# A minibinder against peptide-methionine (R)-S-oxide reductase

The target was peptide-methionine (R)-S-oxide reductase from an unclassified Pseudoalteromonas, possibly a single domain of it. The binder was a helical miniprotein of 81 residues. Every structure and every effect on binding described here was computed rather than measured.

Target sequence: MKTCWTKHLTQEQKAVCEHGGTEYPHTGEYNNHFEKGVYACICCKLPLFDGDSKFKTGCGWPAFVKPFDNAVKYLVDETHGMKRTEVRCNKCDSHLGHVFDDGPTEEGTRYCINSICLSFDNYN

Starting design: DEAAIEAIVRRALGHETMRAMREDYERARREGGILQRSPELEEAFRRAFEEARRELRRAGIRLSEEELQRRLSRRFSRFYI

Predicted structure:
Amino acid sequence: MKTCWTKHLTQEQKAVCEHGGTEYPHTGEYNNHFEKGVYACICCKLPLFDGDSKFKTGCGWPAFVKPFDNAVKYLVDETHGMKRTEVRCNKCDSHLGHVFDDGPTEEGTRYCINSICLSFDNYN
Amino acid sequence: DEAAIEAIVRRALGHETMRAMREDYERARREGGILQRSPELEEAFRRAFEEARRELRRAGIRLSEEELQRRLSRRFSRFYI
Repeated sequence: MKTCWTKHLTQEQKAVCEHGGTEYPHTGEYNNHFEKGVYACICCKLPLFDGDSKFKTGCGWPAFVKPFDNAVKYLVDETHGMKRTEVRCNKCDSHLGHVFDDGPTEEGTRYCINSICLSFDNYN
Repeated sequence: DEAAIEAIVRRALGHETMRAMREDYERARREGGILQRSPELEEAFRRAFEEARRELRRAGIRLSEEELQRRLSRRFSRFYI
């Protein structure tokens, strides 16, 4: 990630967005947040997820069924017997979270996203 | 076979994996609330993978390594993303 995207971030935001850490479960601002609007990248403000894509889980992190078209990119992480698909912001390369194939809708996807990587605007 | 696979995956993510995860959680609590995956947790997951493979063979169930990795990771995501 370029420094211009991270210079305004808190230490905790950098730990997740820049360095790939995981937000402690059940602590994120948007974990229990279900309003109409848009979740954008905290680093570069690119719109990432529609609020209507968000669904409730018991997992401790925001969950979405799909991003906006071309909002995210994917990297395969095959370390130490794990295989996960990492989700990053397509504009600034911020770490966001992971996507899984056990989603509740026809899309079948569950994007588990760190709340600390997001900002929200209800565009009323 | 699906129920048997699910049971094998659940058992493989047993006490060793959960203990290593708990240690990561305790460290994060002390150091600012961000989880960083430890070498101990990564090794525990590797051992869980090998144990699940062994159980699948014992049960006569064929599952690719890629699919097993996906199922273990998906199950683990309930506790650590």

In the starting model, the binder's second helix lay against target Y24 and P25. The following loop paired its backbone with target Y24 and T22 through G33 and L35, and set I34 against target E12, A15, V16 and G21. The third helix covered the target loop from H80 to M82. The fourth ran past target K83, R84 and F100, with binder R70 and R74 forming salt bridges to target D101. The binder's last residue, I81, rested on target W61 and C112.

## 1. F49S and R74E

For binding to the target, F49S with R74E was predicted to be highly detrimental, and the starting design was kept. Binder F49 had only grazed target G81, whereas R74 had lain against target F100 and D102 and paired with D101. The candidate could not be placed reliably. A glutamate may have been repelled by the two aspartates, but the loss of phenylalanine could also have disturbed the binder's fold.

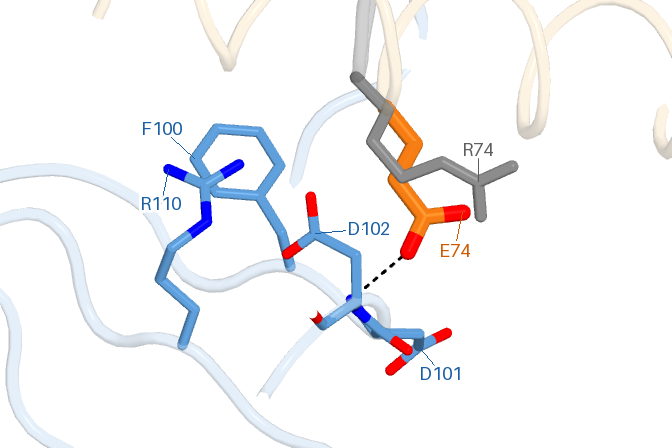
R74E beside target F100, D101, D102 and R110, with the old side chain in gray, the new one in orange and target residues in blue. These views use one predicted model apiece and draw its polar contacts as dashes; the text goes by what most predictions agree on, which may be fewer bonds.

## 2. R74H

With R74H, the binder was predicted to hold the target far less firmly, so the change was dropped. No dependable arrangement replaced the arginine's contacts with target F100, D101 and D102. Histidine carries a rigid ring close to the backbone, which may have fitted poorly where a slender, flexible chain had passed.

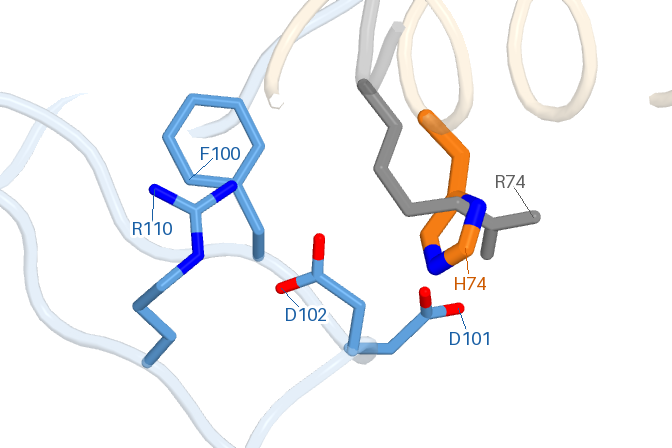
R74H with target F100, D101, D102 and R110.

## 3. E23R and I81L

When E23R and I81L were introduced, the modelled complex was tighter, and this became the best design so far. Binder position 23 made no lasting contact in either form. L81 kept the packing on target W61 and C112 and added F100, while its backbone hydrogen bonding moved from target R84 and H98 to T22.

Nearby, binder S77 switched its hydrogen bond from target R110 to R84, binder Q69 bonded to the backbone of target G81, and binder R78 reached target C59. A better fit of leucine among the aromatic rings is a plausible cause, although neither change was tested alone.

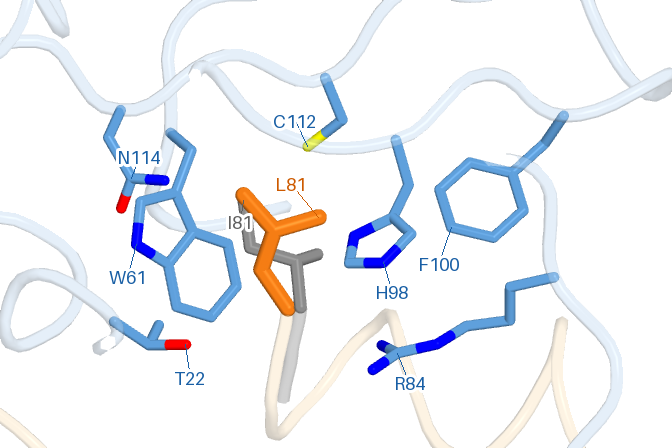
I81L among target T22, W61, R84, H98, F100 and C112.

## 4. L81Y

The L81Y candidate, built from the best design so far, was predicted to be much the weaker binder, and leucine stayed. Tyrosine kept neither the packing on target W61, F100 and C112 nor the backbone bond to T22. Binder I34 also parted from target E12, and binder S73 from target R84. The large, hydroxyl-bearing ring was probably more than the site could accommodate.

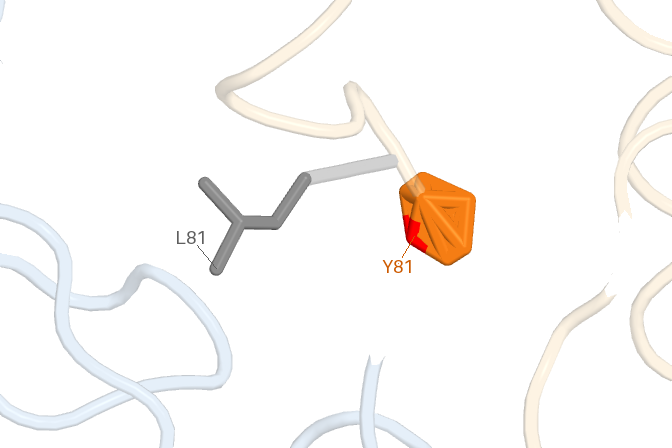
L81Y, with the earlier binder laid onto the candidate's pose.

## 5. R74A

Predicted binding of the target improved after R74A, and the change was carried forward. Alanine still touched target F100 but gave up the salt bridge to D101 and the packing on D102. Binder R78 gained contact with target R110, while binder I34 lost target E12. That salt bridge was evidently dispensable, and a small side chain that favors helices may have let this segment settle more comfortably.

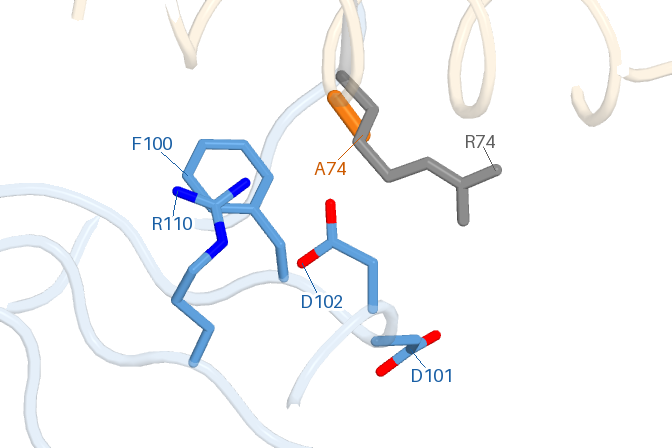
R74A beside target F100, D101, D102 and R110.

## 6. R29A

For binding to the target, R29A was computed to be strongly detrimental, and arginine was retained. By this stage binder R29 only brushed target Y24, and alanine did the same. The contacts did not explain so large an effect.

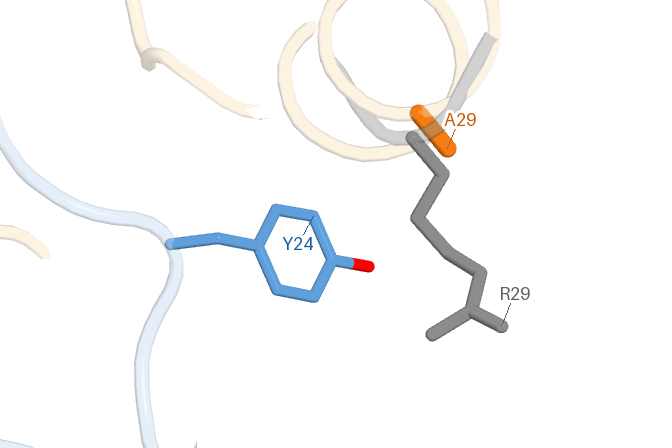
R29A next to target Y24.

## 7. V9I and Q69R

With V9I and Q69R, the binder was expected to hold the target more firmly, and both changes entered the best design so far. Position 9, in the binder's first helix, had no persistent target contact before or after. R69, like the glutamine, bonded to the backbone of target G81 and lay against M82 and K83. The unchanged contacts left the gain unexplained, and it could not be assigned to either change.

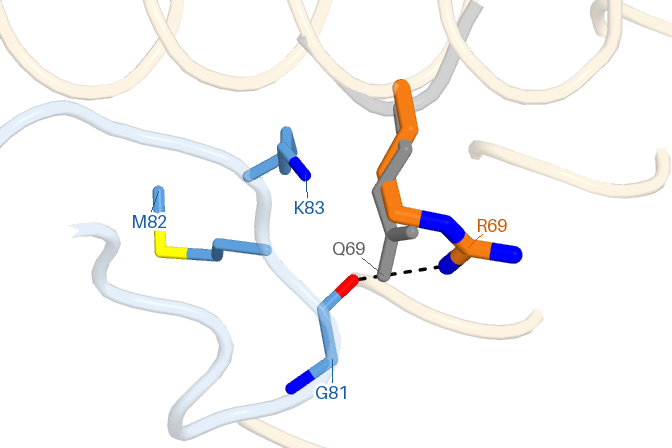
Q69R with target G81, M82 and K83.

## 8. E66R and A74V

When E66R and A74V were introduced, the predicted complex was far weaker, and neither was kept. Binder E66 had formed a salt bridge with target K83, while A74 had touched target F100 and bonded through its backbone to R110. The candidate had no trustworthy placement. Arginine facing lysine may have been repulsive, or the branched valine may have crowded a close approach.

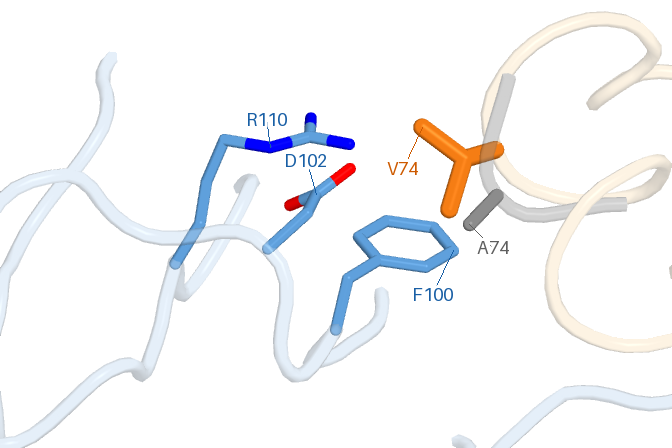
A74V, laid onto the earlier design's pose, with target F100, D102 and R110.

## 9. R78P and L81M

The candidate carrying R78P and L81M was predicted to bind far more weakly than the best design so far and was set aside. Binder R78 had contacted target C59 and R110 and paired with D102, and L81 had nestled among target W61, H98, F100 and C112. The new binding geometry was uncertain. Proline, lacking a backbone hydrogen-bond donor, could have distorted the end of the fourth helix, so methionine's own effect remained unknown.

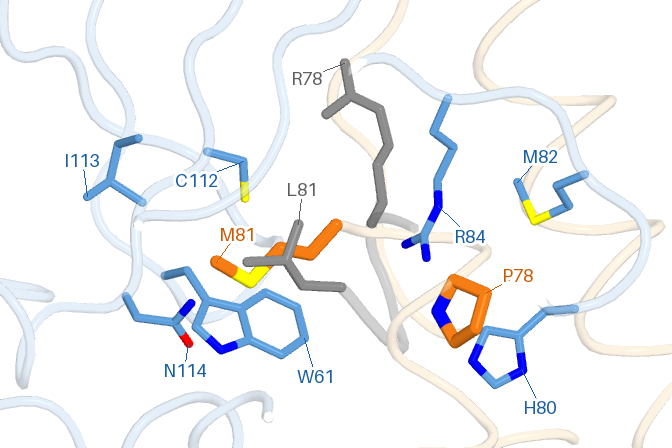
L81M and R78P with target W61, H80, M82, R84 and C112.

## 10. E42L and L81V

Computed binding deteriorated sharply after E42L and L81V, and both were discarded. No convincing complex emerged. Binder E42 had hydrogen-bonded to target H80, which a leucine side chain cannot do, and valine is shorter than the leucine that had reached target W61, H98, F100 and C112. Either difference could have contributed.

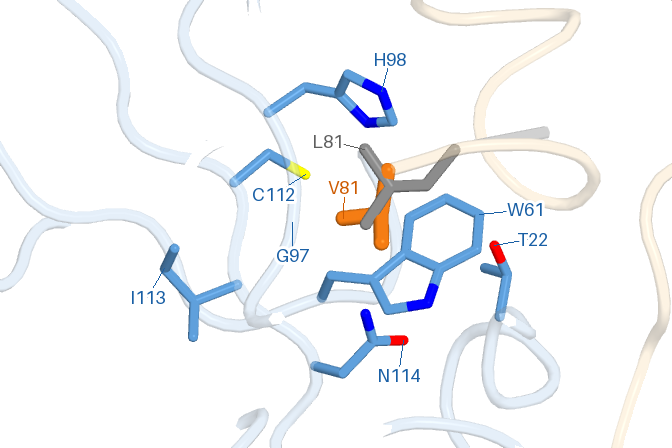
L81V among target T22, W61, H98, C112 and N114.

## 11. I34W

For binding to the target, I34W was predicted to be severely detrimental, so isoleucine remained. Binder I34 had fitted against target E12, A15, V16 and G21, but tryptophan kept only A15. Binder A28 and R37 lost their packing on target Y24 and M82, respectively. New contacts from binder F76 to target M82 and from binder L81 to target T22 did not compensate. The broad indole ring apparently matched this patch less well than a compact aliphatic group.

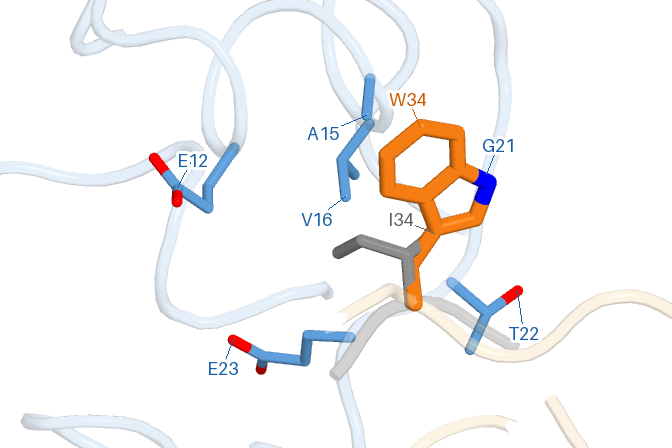
I34W with target E12, A15, V16, G21, T22 and E23.

## 12. S77E and Y80V

With S77E and Y80V, the modelled binder held the target much less firmly, and the pair was rejected. Binder S77 had hydrogen-bonded to target R84 and touched F100, while binder Y80 had only skimmed target W61 and R84. The candidate's position could not be established. Although glutamate can pair with arginine, it may have been too long for the serine's place, and valine's share was unresolved.

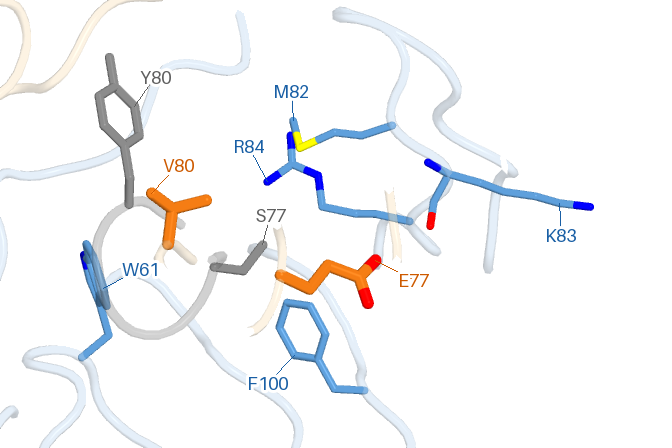
S77E and Y80V with target W61, M82, K83, R84 and F100.

## 13. R29K and E66L

When R29K and E66L were introduced, the computed complex was much weaker, and the best design so far stood. Binder R29 had rested on target Y24, and binder E66 had paired with target K83. The new contacts could not be assigned reliably. Like the earlier arginine at binder position 66, leucine removed the lysine's acidic partner. This suggested a useful salt bridge, although a second change was present each time.

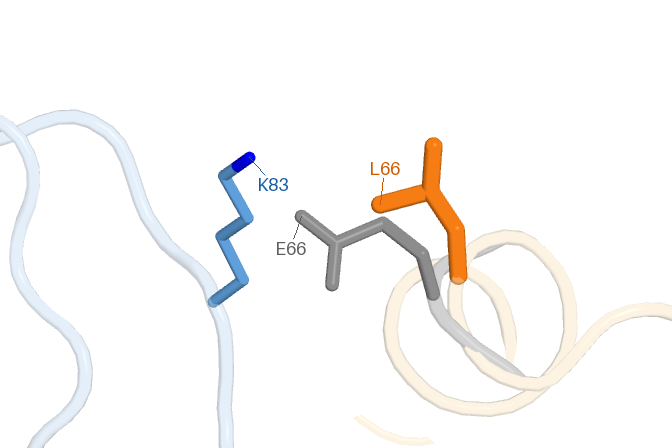
E66L beside target K83.

## 14. F79D

Built from the best design so far, the F79D candidate was by far the weaker binder in the prediction and was not kept. Both residues made only glancing contact with target W61. However, binder G33 lost its backbone bond to target Y24, even as binder I34 and F76 gained packing on target T22 and M82, respectively. Replacing a hydrophobic ring with a charge may have disturbed the binder's internal packing and so shifted the loop.

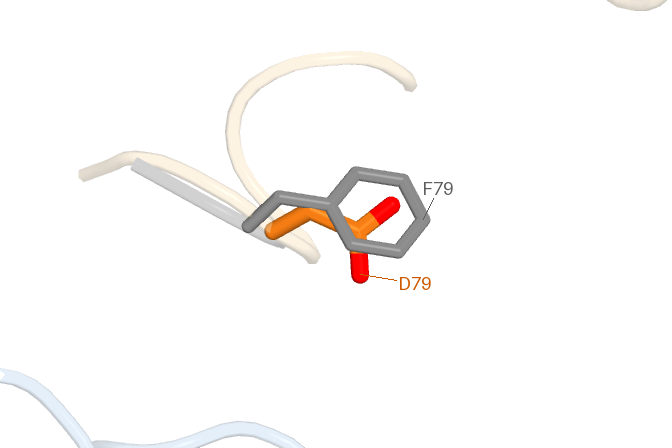
F79D, with no target residue near enough to be drawn.

## 15. Y25F and L35M

Predicted binding deteriorated greatly after Y25F and L35M, and neither went forward. Binder F25 kept target Y24 but lost P25. Binder M35 picked up target P25 while preserving the leucine's contacts with T22 and Y24.

Binder A28 left target Y24, and binder R37 drew away from target M82 and the like-charged R84. Meanwhile binder F76 met target M82, and binder Y80 engaged target H80 and R84. This mixture of gains and losses offered no clear reason for the large decline.

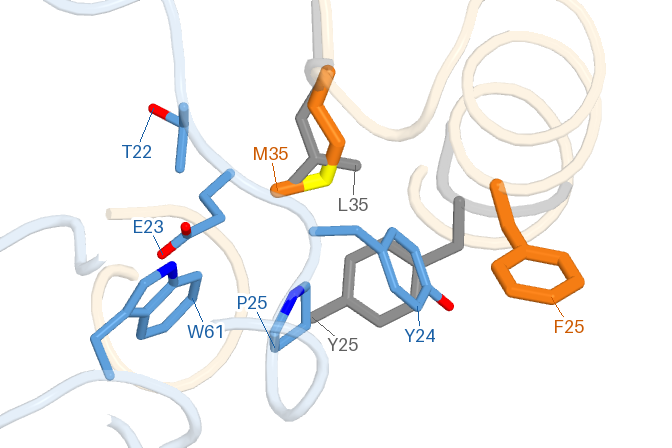
L35M and Y25F with target T22, E23, Y24, P25 and W61.

## 16. I34E and R37K

For binding to the target, I34E with R37K was computed to be very detrimental, and both were dropped. Glutamate scarcely reached target A15, G21 and T22, giving up the isoleucine's close packing. Binder K37 kept target H80 but lost M82. Target Y24 lost both the packing of binder A28 and the backbone bond from G33, though binder F76 gained target M82. A charge on the largely nonpolar patch may have unseated the loop, but the lysine's part could not be separated.

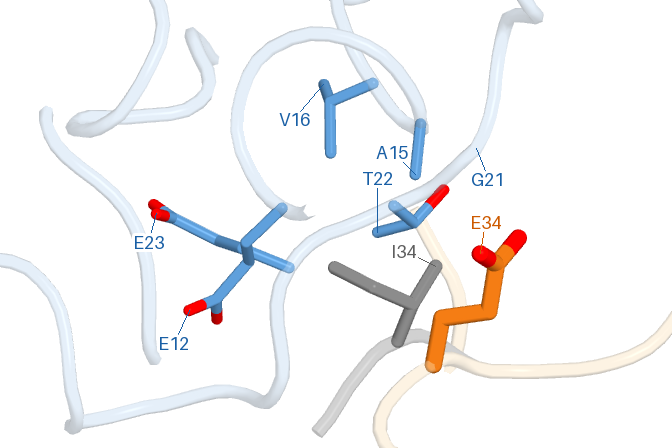
I34E with target E12, A15, V16, G21, T22 and E23.

## 17. E42Q and A74L

With E42Q and A74L, the binder was predicted to hold the target far less firmly, and the earlier residues stayed. Q42 preserved the hydrogen bond and packing with target H80. L74 still touched target F100, but target R110 lost both its bond to that residue's backbone and its packing with binder R78. Binder R69 and F76 gained contact with target G81 and M82, respectively. Leucine's branched bulk may have held the helix off target R110, although the charge lost at binder position 42 could also have mattered.

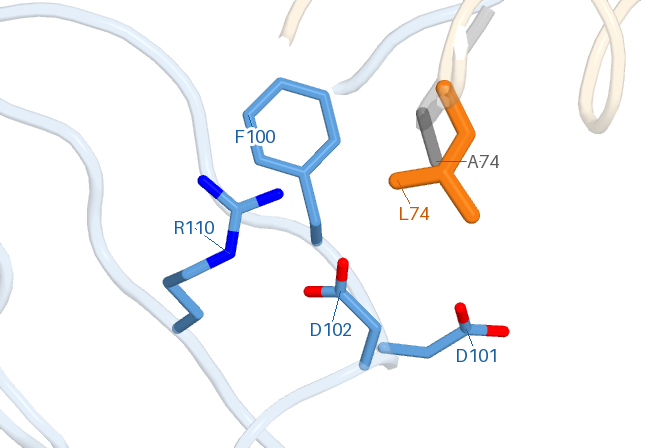
A74L beside target F100, D101, D102 and R110.

## 18. R29I and G33V

When R29I and G33V were introduced, the modelled complex was far weaker, and the candidate was discarded. I29 still lay against target Y24, but V33 lost the glycine's backbone bond to it. Binder R37 and R78 also parted from target M82 and R110, respectively, and binder E42 lost its hydrogen bond to target H80. Fresh packing by binder I34, L41 and F76 did not make up the difference. The loop may need a backbone shape that glycine adopts easily, though G33V was not tested alone.

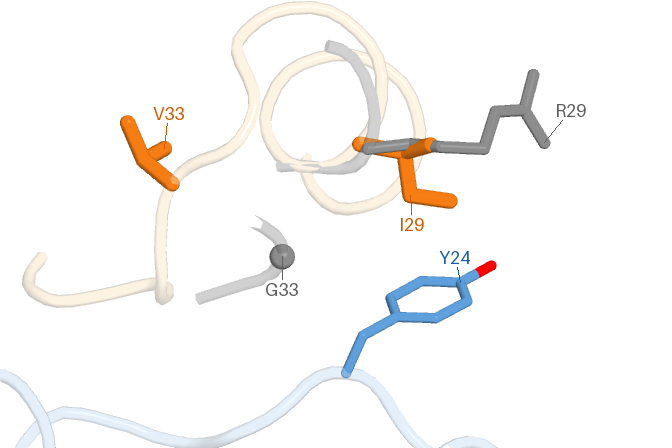
G33V and R29I near target Y24, with the earlier binder laid onto the candidate's pose.

## 19. L81V

The L81V candidate was predicted to be a much weaker binder than the best design so far, and leucine was retained. Binder L81 had contacted target W61, H98, F100 and C112 and bonded through its backbone to T22. With valine, no reliable complex was found. This change was therefore damaging even without E42L, probably because a shorter side chain, branched next to the backbone, could not fill the site.

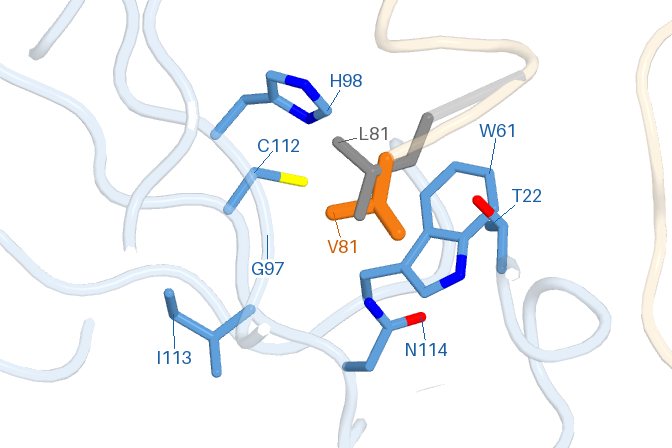
L81V with target T22, W61, H98, C112 and N114.

## The final design and what the target favors

The best design overall was candidate 7, which carried V9I, E23R, Q69R, R74A and I81L. It was predicted to bind far better than the starting design, and its interface was modelled with confidence.

Final design: DEAAIEAIIRRALGHETMRAMRRDYERARREGGILQRSPELEEAFRRAFEEARRELRRAGIRLSEEELRRRLSARFSRFYL

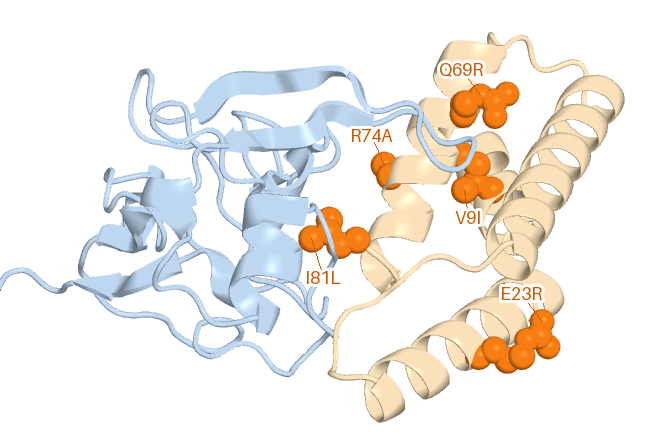
The whole final complex, with the target in pale blue, the binder in pale orange and the side chains that differ from the start as orange spheres.

The predictions favor medium-sized aliphatic side chains at two binder positions: leucine at 81, against target W61, H98, F100 and C112, and isoleucine at 34, against target E12, A15, V16 and G21. At binder position 74, beside target F100 and R110, they favor alanine even at the cost of a salt bridge. Single changes argue against tyrosine or valine at 81, tryptophan at 34 and histidine at 74. They also support keeping binder R29 and F79, whose light contacts understated their predicted importance.

The evidence elsewhere came from paired changes and is less certain. It favors keeping binder G33 and L35 for backbone pairing with target Y24 and T22, with binder Y25 packed alongside. Among the polar positions, it favors glutamates at binder 42 and 66 facing target H80 and K83, a small hydrogen-bonding serine at 77 facing target R84, and arginines at 69 and 78 for the target's G81 backbone and D102. The same evidence cautions against a negative charge at binder 34 or 74, branched side chains at 33 or 74, and proline at 78.